The target, a DUF2521 family protein from Ammoniphilus: MEDNIVSFEKLAVDRHEALQKKALYGIDSQELNKYYEAVVKDTIEHFSFLQKYLAEEFLGDTVIDCFTMGIKASKLRLDGKSVEDIEYVYSHDLQESLAQLSQRHQLYQFLRELDVYSLSMMAEDLGGKWFRKGILYGEKQRKMRLM

The starting design, a 94-residue minibinder: MSAERIRLFLGLVEEFIKFLEKKRDSDSEAVASFMKRYAEFIAGFLENNGDEENADFLRSVDFDDLELREEVIEALEEVYDDYAELLEEAEAEE

A model of the two together, with the target as the first chain:
Amino acid sequence: MEDNIVSFEKLAVDRHEALQKKALYGIDSQELNKYYEAVVKDTIEHFSFLQKYLAEEFLGDTVIDCFTMGIKASKLRLDGKSVEDIEYVYSHDLQESLAQLSQRHQLYQFLRELDVYSLSMMAEDLGGKWFRKGILYGEKQRKMRLM
Amino acid sequence: MSAERIRLFLGLVEEFIKFLEKKRDSDSEAVASFMKRYAEFIAGFLENNGDEENADFLRSVDFDDLELREEVIEALEEVYDDYAELLEEAEAEE
């Protein structure tokens, strides 16, 4: 049966998966490692092995989700909006995404409240940086397709 | 403000001071950016407790300026001492 398997919802899901694939290819692992060595390593030095693993999973997901959101948001560059304008427009969505990640990773179950705040500050900093990098990467990719 | 919330805040301030001291001479942009994020979080707490002067100071700091990092450490040490006194008062009432 050639029914409506390809619905609007399915098309939206397929597009989201394509954006996540693009994000994985666009993320520079050297830049991530520089941030890890400069900020993360010392901040989580006192975590147990399991806590470090969970923290690194949470921060990794933060980078992927925020970079992906930046790629999506780069469409607004074609409308002439500045990166700063886009950052302002997406500020609430970024905060919501980080809060949902924190809940999904159950950080309060495995970390002291103090450590959740520290990790959240790292996630906010990383998230903002990789959102901006996602905008720039997405704009570059869109311009190449128009050429 | 409860003794539990004061203890949390003192812990956050202490960890920020330790980070500032450990990264005292770092020229890393990532380090400066994280310091700014942390300072803004501390500033929010201070503002909510009526210390707008220290909150405004922390929000104004350029963390690429190493001399300003030293001023932040000094300000945070004073904030720590003030809230440690508040903690003693809160614990005596509990």

The site was mostly helical and drew on two stretches of the target, roughly Lys34 to Glu45 and Glu113 to Lys129. It mixed hydrophobic side chains, including Leu114, Tyr117 and Met121, with charged ones such as Asp42, Glu124 and Lys129. The binder faced it with helices 1 and 2. All structures and changes in binding described here came from computation, not experiment.

Round 1 tested Y38S in binder helix 2, and predicted binding was weaker. Tyr38 had rested against the target's Met121, which the short serine only grazed. Losing this hydrophobic cover was the likely cost.

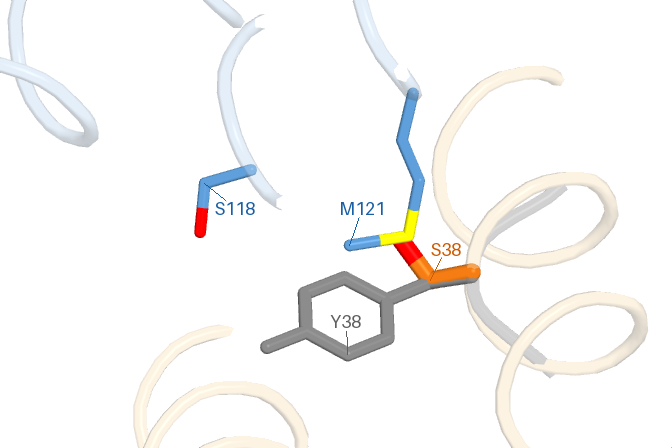
Y38S near the target's Ser118 and Met121, with the old side chain gray, the new one orange and target residues blue. In every panel, a dashed line is a polar contact in that particular model; some don't hold up in repeat predictions, and the text doesn't count them.

In round 2, Y38F was also disfavored by the calculation. Phenylalanine kept the ring and its contact with the target's Met121. The missing hydroxyl may have mattered, but the contacts did not show how.

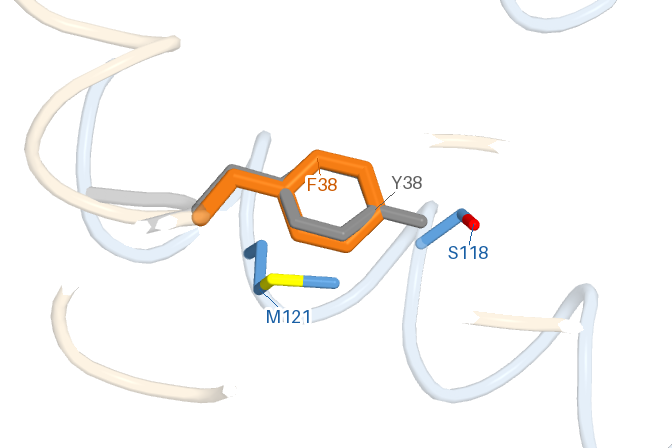
Y38F beside Ser118 and Met121 of the target.

With E29Q in round 3, predicted affinity fell. Glu29, in binder helix 2, had formed a salt bridge with the target's Lys129. Glutamine, similar in size but neutral, found no lasting partner, which suggested that the charge was the useful feature.

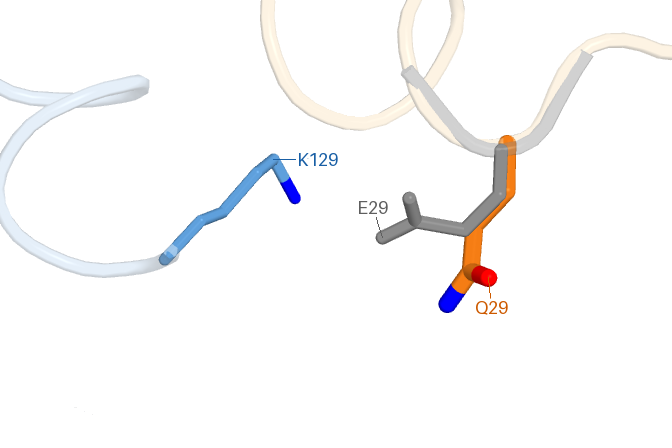
E29Q and the target's Lys129.

Round 4 brought L8N to binder helix 1, a substitution predicted to diminish binding. Leucine had nestled against the target's Glu113, Leu114 and Tyr117, while asparagine offered only a hydrogen bond to Glu113. That polar link was apparently a poor trade for nonpolar packing.

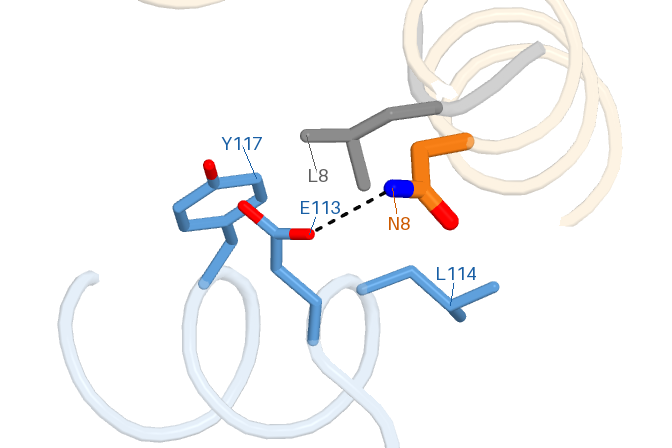
L8N with target residues Glu113, Leu114 and Tyr117.

Y38A, in round 5, was predicted to be harmful. Like serine, alanine scarcely reached the target's Met121, and a new backbone hydrogen bond from binder Phe34 to target Asp125 did not compensate. Tyrosine remained preferable to all three replacements.

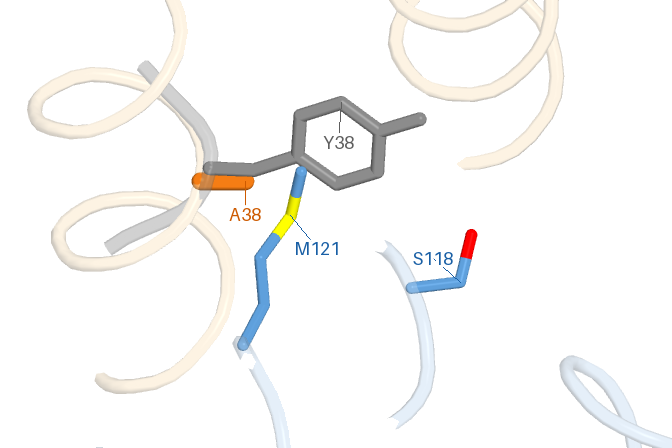
Y38A near the target's Ser118 and Met121.

Round 6 tried S33T in binder helix 2, and predicted binding weakened. Serine had hydrogen-bonded to the target's Asp125 and Lys129, whereas threonine merely leaned on Lys129. Binder Glu29 also lost its salt bridge to that lysine, so the added methyl may have disturbed a small polar network.

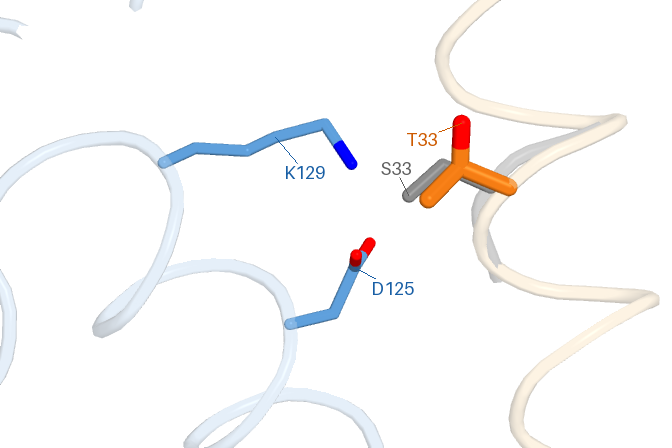
S33T with Asp125 and Lys129 of the target.

Predicted affinity fell sharply with L8F in round 7. Phenylalanine touched the same target residues as leucine, Glu113, Leu114 and Tyr117, so no lost partner explained the drop. Together with L8N, this suggested that the spot needed both nonpolar character and a shape that the rigid ring could not supply.

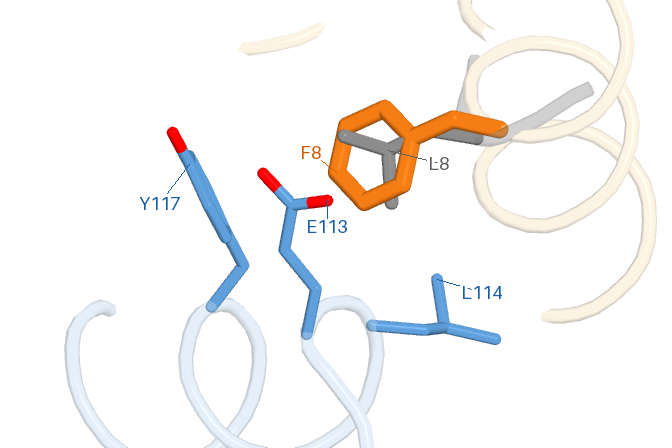
L8F among the target's Glu113, Leu114 and Tyr117.

In round 8, R37K in binder helix 2 was predicted to boost binding, and this design became the current lead. Arginine had lain against the target's Met121 and Glu124, forming a salt bridge with the latter. Lysine touched both and Asp125 as well, though without the bridge at this stage. Its slimmer, still positive side chain may have fitted this acidic patch better.

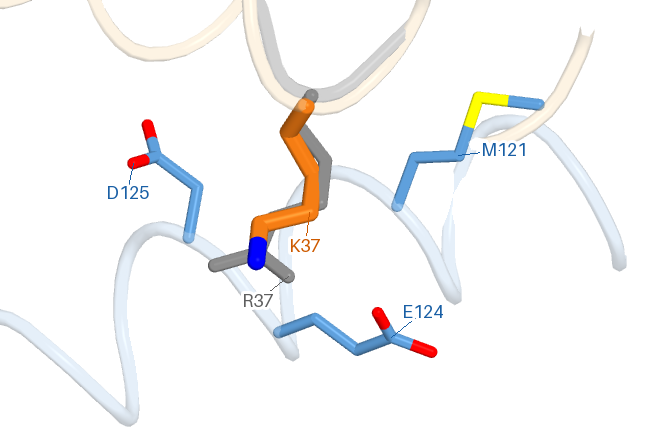
R37K with target residues Met121, Glu124 and Asp125.

Round 9 added E40R to the current lead, and the calculation disfavored it. Neither residue at this helix 2 position held a stable contact with the target. Binder Leu12 lost a contact it had by then made with target Tyr117, but the cause of the decline was unclear.

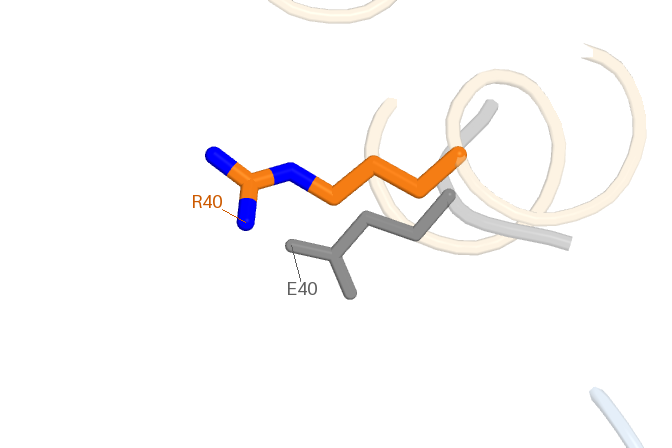
E40R, with no target residue close enough to be drawn.

Predicted binding was stronger with A30D in round 10, and the substitution joined R37K in the current lead. In binder helix 2, aspartate preserved alanine's contact with the target's Tyr35 and added a salt bridge to Lys129, the probable source of the gain. Binder Leu12 again parted from target Tyr117, so that loss alone was a weak explanation for round 9.

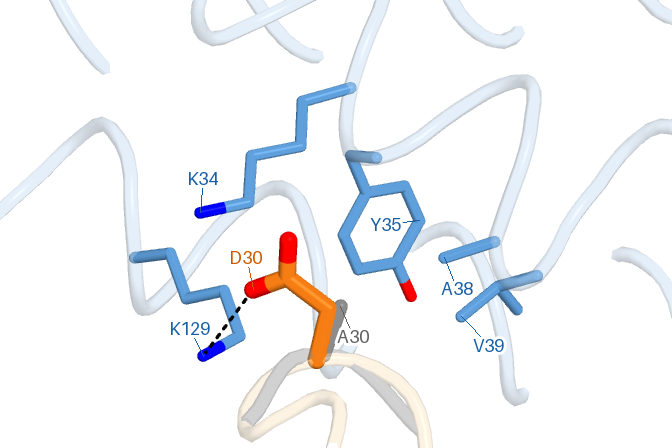
A30D near the target's Lys34, Tyr35, Ala38, Val39 and Lys129.

Round 11 tested A75V, which was predicted to be harmless but no improvement, and it was not kept. In binder helix 4, neither alanine nor valine engaged the target.

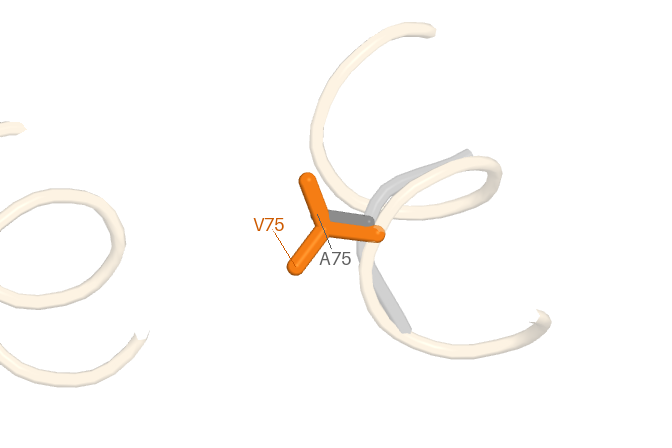
A75V, with no target residue near enough to show.

K23E, in round 12, was predicted to diminish binding greatly. Lys23 of binder helix 1 had made a salt bridge with the target's Asp42 and a hydrogen bond to the backbone of target Ala38. Glutamate gave up both and placed a negative charge close to Asp42, presumably turning attraction into repulsion.

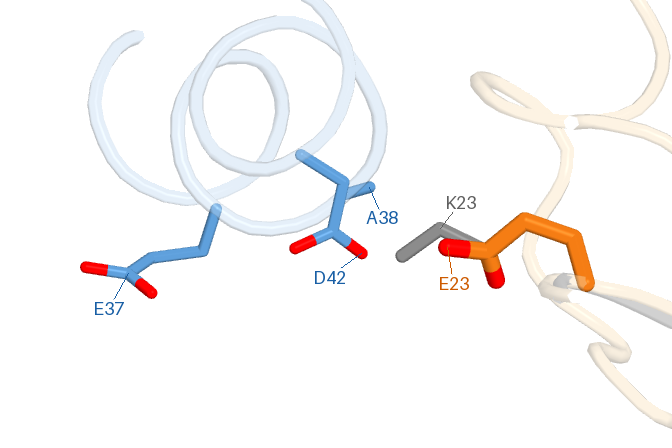
K23E with Glu37, Ala38 and Asp42 of the target.

In round 13, D30P left predicted affinity about level, so aspartate stayed. Proline touched the target's Tyr35 and Ala38 but could not pair with Lys129, and binder Glu29 regained that salt bridge. The extra packing and the alternative acidic partner may have offset the loss.

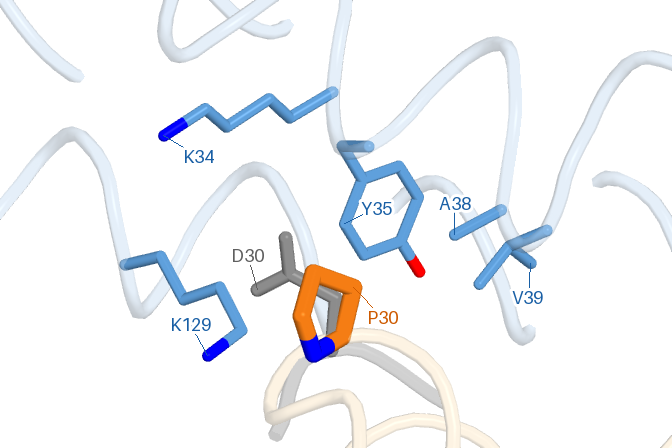
D30P near target residues Lys34, Tyr35, Ala38, Val39 and Lys129.

Y83W made little difference to predicted binding in round 14 and was set aside. This was another helix 4 position, where neither the old ring nor the larger one had a consistent partner on the target.

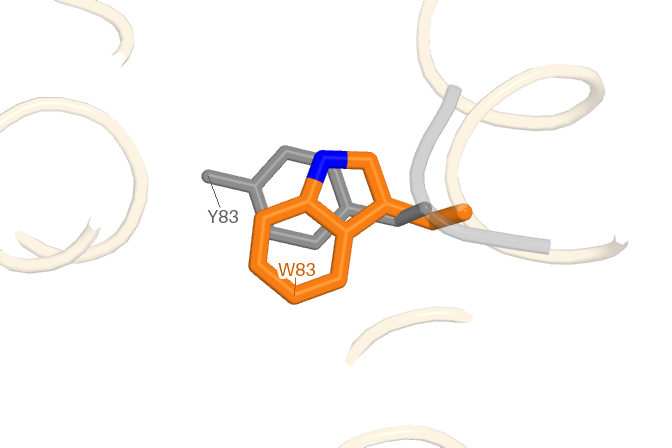
Y83W, with no target residue within drawing range.

Round 15 introduced F41Y in binder helix 2, and predicted affinity rose, giving a new current lead. Tyrosine retained phenylalanine's packing against the target's Tyr117 and Met121 while adding contact and a hydrogen bond with Glu124. A hydroxyl plausibly suited this border between nonpolar and acidic surface. Binder Leu12 also recovered its contact with target Tyr117, and binder Lys22 its salt bridge with target Asp42.

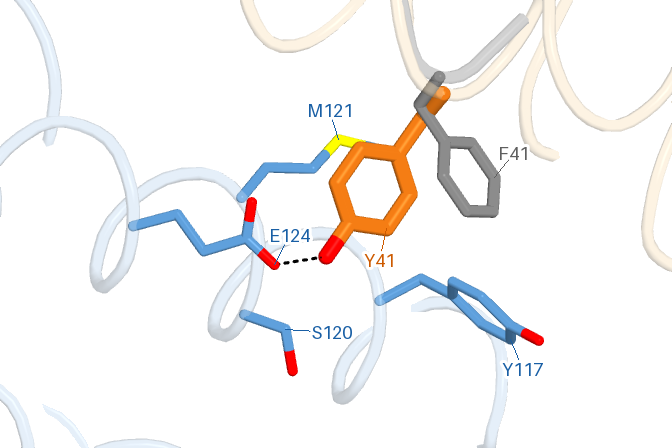
F41Y with the target's Tyr117, Ser120, Met121 and Glu124.

With E4R in round 16, predicted binding was essentially unchanged, and the substitution was not adopted. Glu4 in binder helix 1 had no regular target contact, while arginine formed a salt bridge with the target's Glu113. Binder Arg5 already paired with that glutamate in the starting design, perhaps leaving little to gain.

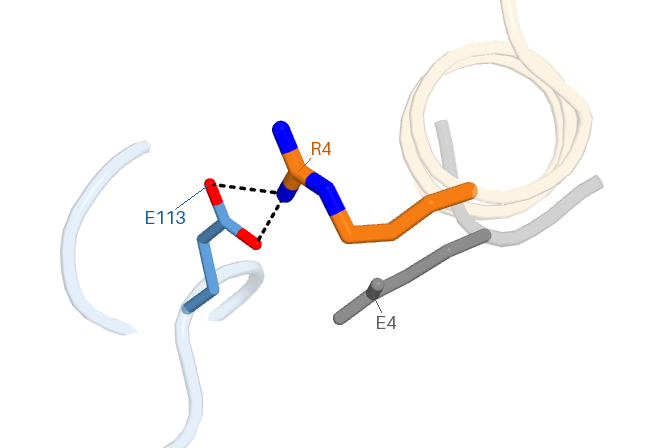
E4R and the target's Glu113.

The best design overall combined R37K, A30D and F41Y. Its predicted binding was much stronger than that of the starting design, and its interface was modelled with confidence.

Its sequence: MSAERIRLFLGLVEEFIKFLEKKRDSDSEDVASFMKKYAEYIAGFLENNGDEENADFLRSVDFDDLELREEVIEALEEVYDDYAELLEEAEAEE

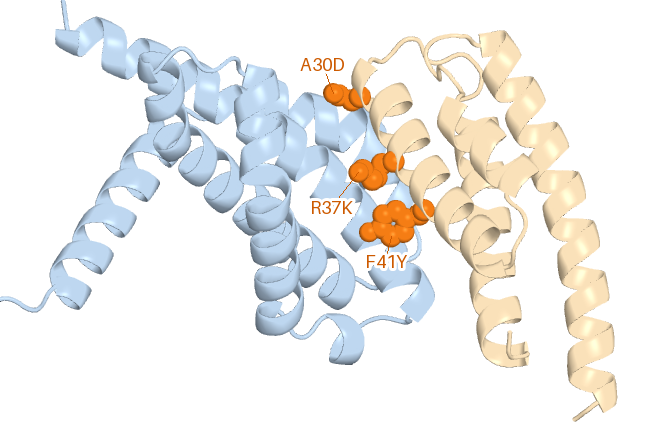
The final complex, with the target pale blue, the binder pale orange and side chains that differ from the start as orange spheres.

For this target, the predictions favored a hydrophobic center with well-matched polar edges. Binder Leu8 and Leu12 covered the target's Leu114 and Tyr117, and position 8 preferred leucine to either a polar amide or an aromatic ring. Binder Phe34, Tyr38 and Tyr41 gathered around target Met121, with tyrosine favored at both 38 and 41. Binder Val31 met target Ala38, although it, Leu12 and Phe34 were never varied.

At the edges, the calculation favored Lys23 facing the target's Asp42, supported by the untested Lys22, and Lys37 beside target Glu124 and Asp125, with a salt bridge to Glu124 in the final model. It also favored a small serine at binder position 33 near target Asp125, and an acidic partner for target Lys129 at binder position 29 or 30. The predictions argued against shrinking Tyr38, putting arginine at position 40 and, most strongly, placing phenylalanine at position 8 or a negative charge at position 23. Neither the helix 4 substitutions nor another positive charge near target Glu113 offered a predicted benefit.